An arginine on a short helix of the target, flanked by leucine and alanine, offers a binder both a positive charge to pair with and a long hydrocarbon stem to lean on. The target is an unannotated protein from Actinomycetes, possibly a single domain of it, and the binder is a 63-residue minibinder. All structures and binding effects described here are computed, and none has been measured in a laboratory.

Target sequence: MEEPGPDELVLTTERLRLRPWRVDEAPVLRPLWEERDPRVPPHRRPGPDGRPTVEELGRWIREQRPGTLGWLAVERRDAGDVVGHCGLLAGERVPAGEPEIAFELLRHAWHRGLATEAAAAVVGWADRSGHRRLWATVRRWNVASLRVLARVGFEPTDRVEPDDAHGDTLFLTRPMSPSVG

Starting binder: MKNLSLEELEERWERVAERIEKKGKSSSEEDYLELIFLYFELRRKGKISPEQDEFMDEYFDEK

Computed backbone of the complex, before any changes:
């Protein structure tokens, strides 16, 4: 019998609970991979060999460490189902201590403002936790994600990584909050 | 786009929004991108109207 960790990150909003993935939720991750836009690089979608399998995704969940940066499962409070994930990630292309926000929901949960609500909770937590600046990277064609980022206070930068095959990557940053008072 | 006057931003908004309304699902990615970058600039200036926000809600997918 294993005791719960004392520092599990949980964020609660009007309609959502953001919390660590549970291993038995690995079947939700597989559809997230399947629903990705076909313009993303092939390694981000299921391969012809059917990988990543639900078992492999379950192992990924077991390897997550509570209380660190990472993906949080996005659970609807009323229905109790997990509809995607949102979180802060250490990015290789951004400065240390200035993580990237990322979010991804299943299509049946779109068009309800849920990605914006989840992202706003994560941004609010980051402000309270002393993060000075957040980043985001988004393919130029992903206008839905760009809209979410605008609504939670991100702005485009001049940094663009060209990619004729998969669409240019835009870098956005959130201006420093004047919350020190 | 960052150097446009508010009047120029609003004129461009109206033209792009009208094209998106007229074409609906046939709207180009370029039109959506132009409108989202106009939205970024208007928001930065604190000049987004409720009608503009409603247009974004109606015509742009959210994840």
């Amino acid at each position: 019998m294993e005791e719960p960790g004392p520092d599990e990150l949980v964020l609660t909003t009007e309609r959502l609970r953001l919390r660590p993935w549970r291993v038995d939720e690995a079947p939700v991750l597989r559809p997230l991979w399947e629903e990705r836009d076909p313009r993303v690089p092939p390694h981000r979608r299921p391969g012809p060999d059917g990988r990543p399998t639900v078992e492999e995704l379950g192992r990924w969940i077991r390897e997550q460490r509570p209380g660190t940066l990472g993906w949080l499962a996005v659970e609807r409070r009323d229905a109790g189902d997990v509809v995607g994930h949102c979180g802060l990630l250490a990015g290789e292309r951004v400065p240390a201590g200035e993580p990237e926000i990322a979010f991804e929901l299943l299509r049946h949960a779109w068009h309800r403002g849920l990605a914006t609500e989840a992202a706003a909770a994560v941004v609010g937590w980051a402000d309270r936790s002393g993060h000075r600046r957040l980043w985001a990277t988004v393919r130029r064609w992903n206008v839905a994600s760009l809209r979410v980022l605008a609504r939670v206070g991100f702005e485009p930068t001049d940094r663009v990584e060209p990619d004729d095959a998969h669409g240019d990557t835009l870098f956005l940053t959130r201006p420093m909050s004047p919350s020190v008072g | 786009m960052k150097n446009l006057s508010l009047e120029e931003l609003e004129e461009r908004w109206e033209r792009v929004a009208e094209r998106i309304e007229k074409k609906g699902k046939s709207s180009s990615e370029e039109d959506y991108l132009e409108l989202i970058f106009l939205y970024f600039e208007l928001r930065r200036k604190g000049k987004i109207s409720p009608e503009q926000d409603e247009f974004m809600d109606e015509y742009f997918d959210e994840k």

That arginine is Arg147. The binder's second helix lies across it and its neighbors, with Ile36 against the target's Leu146 and Arg147, and Phe40 against Leu146, Ala150, Pro156 and Leu172. From the third helix, the binder's Asp57 forms salt bridges with Arg147 and Arg151. Each trial makes one mutation in the template, meaning the best design so far, and is compared with it.

Trial 1 makes F40H in the binder's second helix, and the mutant is predicted to bind far more weakly. Phenylalanine covers a nonpolar patch of the target, where histidine's polar ring may be poorly accommodated. This is only a guess, because the mutant has no reliable modelled placement. Phe40 stays.

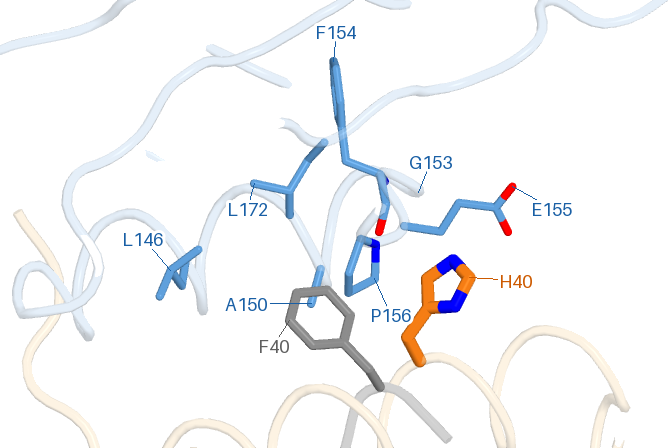
F40H near the target's Leu146, Ala150, Pro156 and Leu172, with the old side chain in gray, the new one in orange and target residues in blue. These views use one predicted model apiece and draw its polar contacts as dashes; some don't hold up in repeat predictions, and the text doesn't count them.

Trial 2 changes the binder's C-terminal residue with K63I, and the design is predicted to bind more tightly. Lysine only grazes the target's Trp110 and Ala144. Isoleucine settles against both, as well as Phe103 and Ala115, and its backbone hydrogen bonds to that of Ala115. A branched hydrocarbon probably suits this hydrophobic pocket better than a flexible, charged side chain. K63I enters the template.

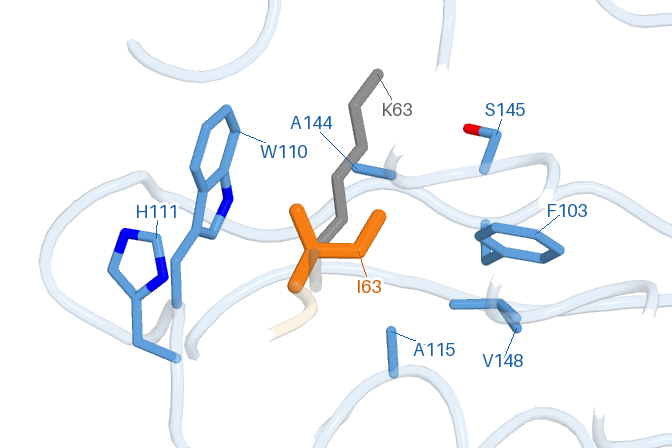
K63I among the target's Phe103, Trp110, Ala115 and Ala144.

With F40Y, trial 3 leaves predicted binding about the same. Tyrosine keeps the ring's contacts with the target's Ala150, Pro156 and Leu172, and adds hydrogen bonds to the backbone of Leu146 and Ala150. New hydrogen bonds need not bring a net gain, since the groups involved must first give up bonds to water. The template keeps phenylalanine.

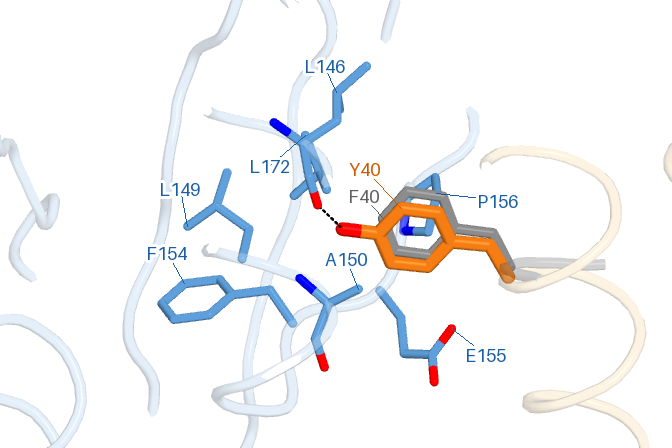
F40Y beside the target's Leu146, Ala150, Pro156 and Leu172.

Trial 4, I63L, is predicted to bind about as tightly as the template. Leucine occupies the same pocket, also reaches the target's Val148, and extends the backbone hydrogen bonding to Gly113 and Leu114. The pocket seems to value aliphatic bulk more than the position of the branch. Ile63 remains.

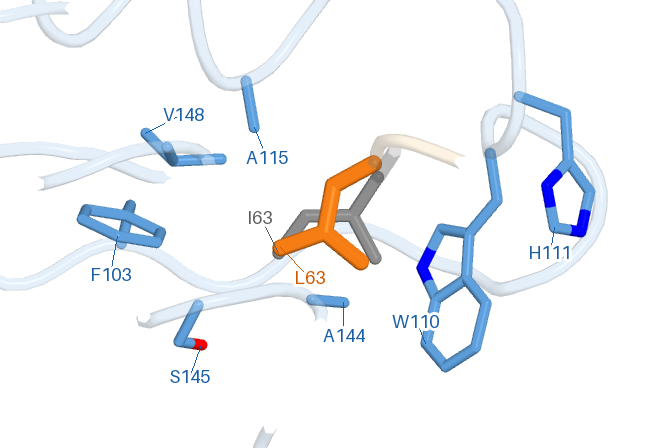
I63L with the target's Phe103, Trp110, Ala115, Ala144 and Val148.

In trial 5, R43P in the second helix makes no appreciable difference to predicted binding. The binder's arginine hydrogen bonds to the backbone of the target's Ala150 and Phe154 and pairs with Glu155, whereas proline makes no lasting contact. Elsewhere, the binder's Glu29 trades Arg39 for Arg140 as its salt-bridge partner. Either such shifts compensate, or the arginine's exposed polar bonds contribute little. The template is unchanged.

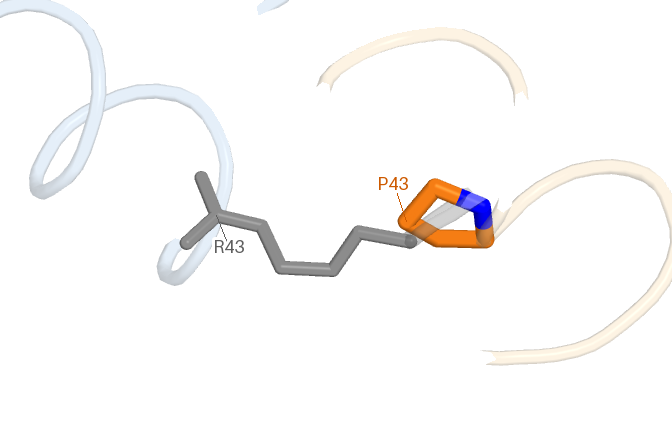
R43P, with the old binder overlaid on the new pose and no target residue near enough to draw.

Trial 6 introduces E62N in the binder's tail, and the result is predicted to bind more tightly. Glutamate forms a salt bridge with the target's Arg151 and hydrogen bonds to Thr116 and the backbone of His111. Asparagine merely brushes His111, and some nearby contacts disappear too. The contacts therefore do not explain the gain, although a shorter, neutral residue might let the tail sit with less strain. E62N is carried forward.

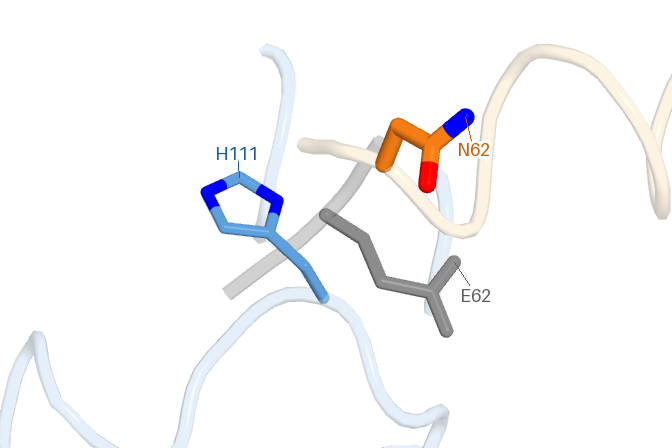
E62N next to the target's His111, with the old binder overlaid on the new pose.

Trial 7 tests F40A, and predicted binding is essentially unchanged. The ring rests on the target's Ala150, Glu155, Pro156 and Leu172, while alanine scarcely reaches the patch. New contacts from the binder's Tyr39 and Arg43 to Arg151 may offset the loss. This tolerance suggests that histidine's penalty is not simply a matter of lost bulk. Phe40 is retained.

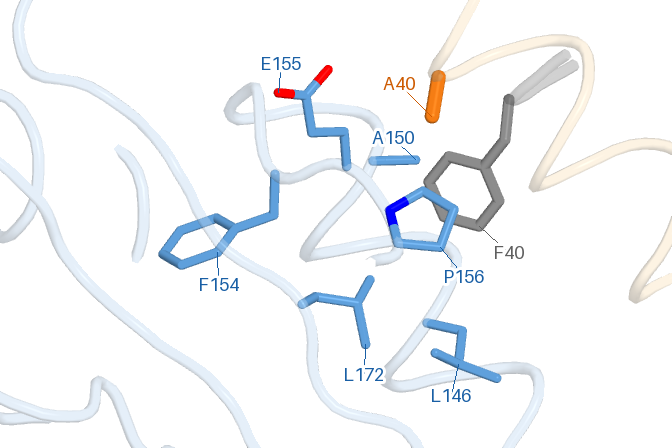
F40A facing the target's Ala150, Glu155, Pro156 and Leu172.

E29Y, near the start of the second helix, is trial 8, and it is predicted to bind much more weakly. The salt bridge from the binder's glutamate to the target's Arg39 is gone. Tyrosine instead lies against Arg140 and Trp141 and hydrogen bonds to them, while the binder's Tyr32 and Leu33 lose touch with Val143. A plausible reading is that this arginine-rich edge prefers a negative charge, and that the bulky ring displaces the helix. Glu29 stays.

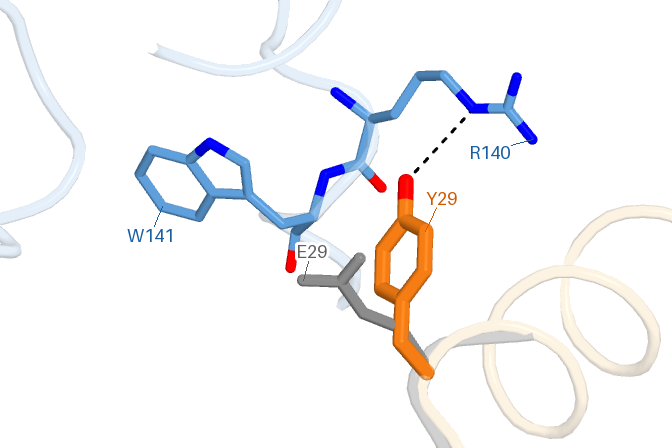
E29Y by the target's Arg140 and Trp141, with the old binder overlaid on the new pose.

For trial 9, F40T, the prediction is binding on a par with the template. Threonine still touches the target's Ala150 and Pro156 but no longer reaches Glu155 or Leu172. As with alanine, a small residue appears to suffice here, even one carrying a hydroxyl. The mutation is not adopted.

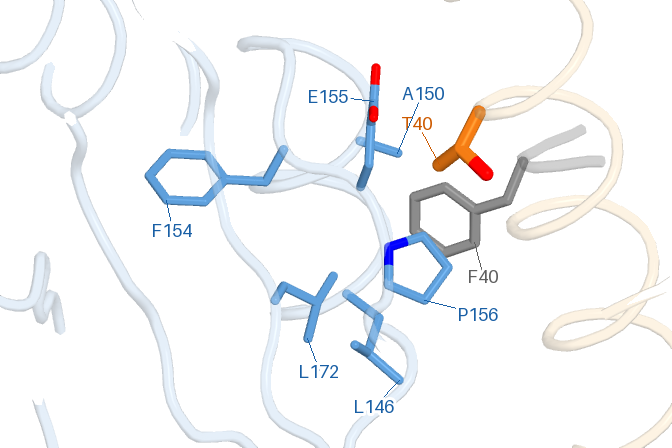
F40T near the target's Ala150, Pro156 and Leu172.

Trial 10 places D57V in the third helix, with little change in predicted binding. The binder's aspartate pairs with the target's Arg147 and Arg151, whereas valine just rests against Arg151. Salt bridges exposed to water often yield little net energy, which may be why a nonpolar contact can stand in for them. Asp57 is kept.

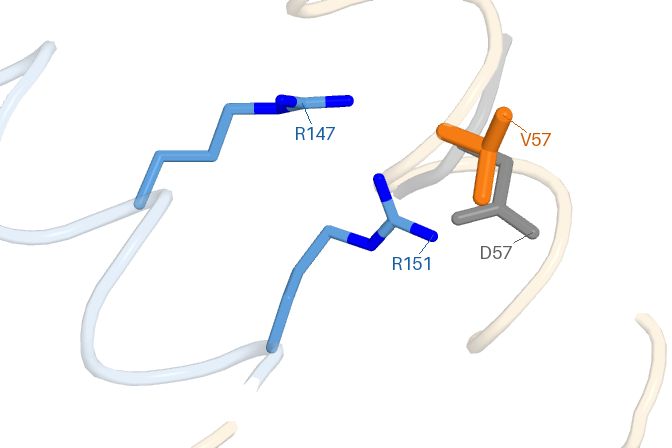
D57V beside the target's Arg147 and Arg151.

Trial 11 repeats F40H on the template that now carries Ile63 and Asn62, and again the mutant is predicted to bind far more weakly. No dependable pose replaces the phenylalanine's contacts with the target's Ala150, Glu155, Pro156 and Leu172. Since tyrosine, alanine and threonine are all tolerated, neither size nor polarity alone accounts for this. The difficulty seems particular to histidine, and Phe40 stays.

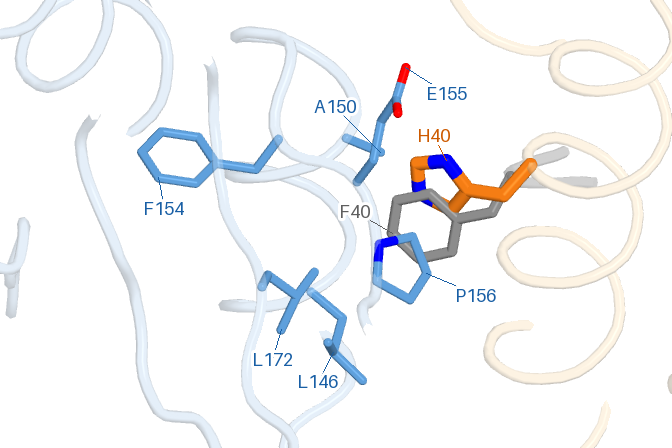
F40H near the target's Ala150, Glu155, Pro156 and Leu172.

In trial 12, the tail mutation F60D is predicted to bind about as well as the template. The binder's phenylalanine lies on the target's Val143 and Arg147. Aspartate gives up that packing for a hydrogen bond to His111 involving the backbone, and the binder's Glu29 picks up contact with Val143. The ring appears dispensable, but with no gain from removing it, the template stands.

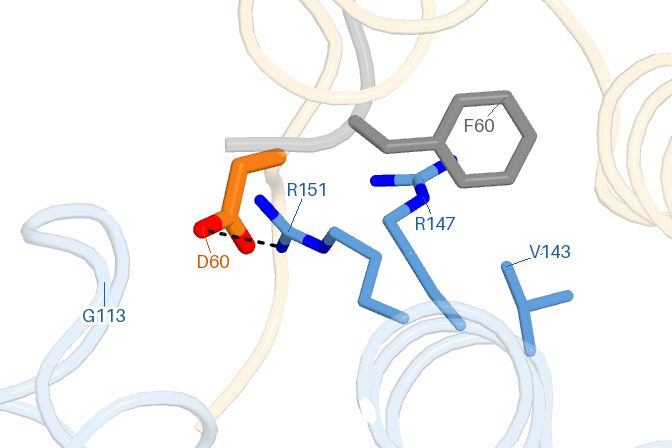
F60D with the target's Gly113, Val143, Arg147 and Arg151.

Y32P, in trial 13, also leaves predicted binding about level. The binder's tyrosine leans on the target's Val143, which proline hardly reaches. Proline usually disrupts a helix, but the modelled interface absorbs it, with the binder's Tyr39 gaining contact with Arg147 and Phe40 with Leu146. Tyr32 seems peripheral, and it is left in place.

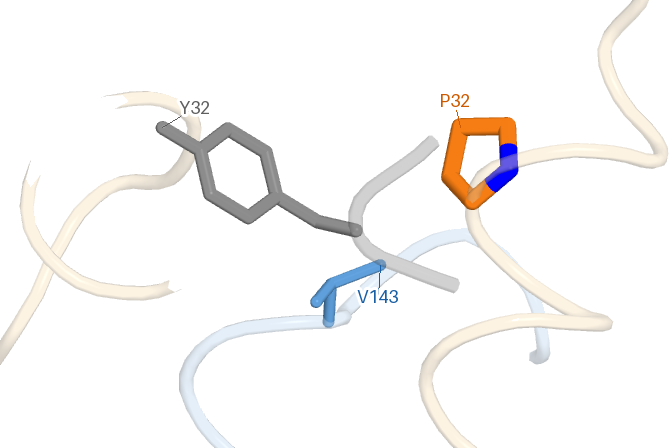
Y32P beside the target's Val143.

Trial 14 shortens a side chain in the second helix with I36V, and the mutant is predicted to bind more weakly. Isoleucine spans the target's Leu146 and Arg147, but valine reaches only Leu146. No other contact changes, so that single carbon probably matters for covering the arginine's stem. Ile36 stays.

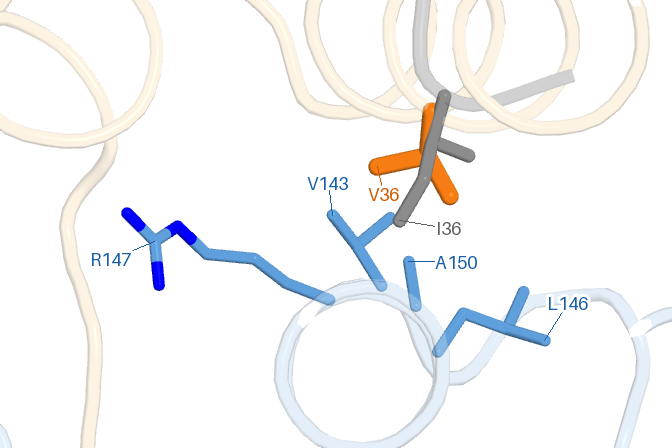
I36V against the target's Val143, Leu146, Arg147 and Ala150.

Trial 15 makes R43Y, and this design is predicted to bind more tightly. The binder's arginine touches the target's Ala150 and hydrogen bonds to the backbone there and at Phe154. Tyrosine drops those bonds and lies against Ala150 and Arg151. The binder's Tyr39 gains contact with Arg147 and Phe40 with Leu146, while Tyr32 and Leu33 leave Val143. Proline also removes the positive charge but brings no gain, so the ring's packing is the likelier benefit. R43Y joins the template.

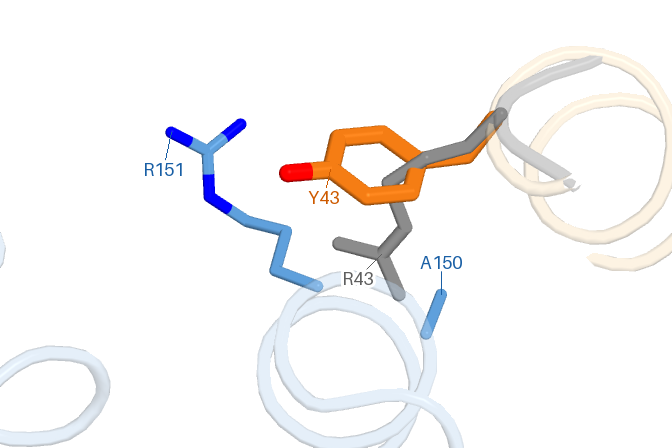
R43Y against the target's Ala150 and Arg151, with the old binder overlaid on the new pose.

The best design overall combines K63I, E62N and R43Y. It is predicted to bind far more tightly than the starting binder, and its interface is modelled with confidence.

Final binder: MKNLSLEELEERWERVAERIEKKGKSSSEEDYLELIFLYFELYRKGKISPEQDEFMDEYFDNI

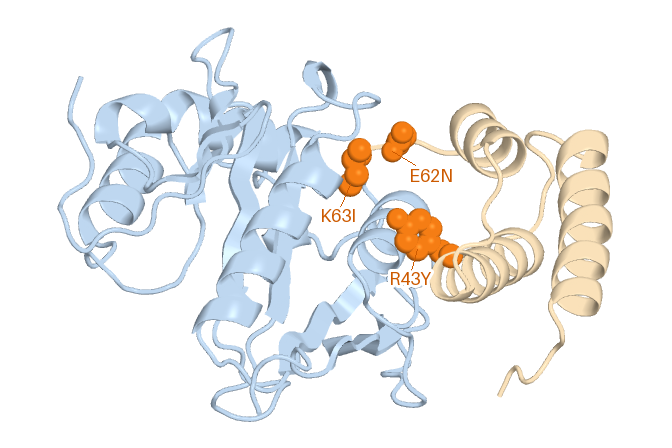
The final complex, with the target in pale blue, the binder in pale orange and the side chains that differ from the start as orange spheres.

For this target, the predictions favor a binder that covers the nonpolar surfaces on and around the Arg147 helix. Binder position 36 needs isoleucine's reach across Leu146 and Arg147, and position 43 does best with tyrosine against Ala150 and Arg151. Position 63 wants isoleucine or leucine in the pocket formed by Phe103, Trp110, Ala115 and Ala144, with asparagine preferred to glutamate just before it. Position 29 favors glutamate near the target's Arg39 and Arg140. Phe40 makes broad contact yet can give way to tyrosine, alanine or threonine, and positions 32, 57 and 60 each accept the very different residue tried there. The predictions argue against histidine at 40, tyrosine at 29, valine at 36 and lysine at 63.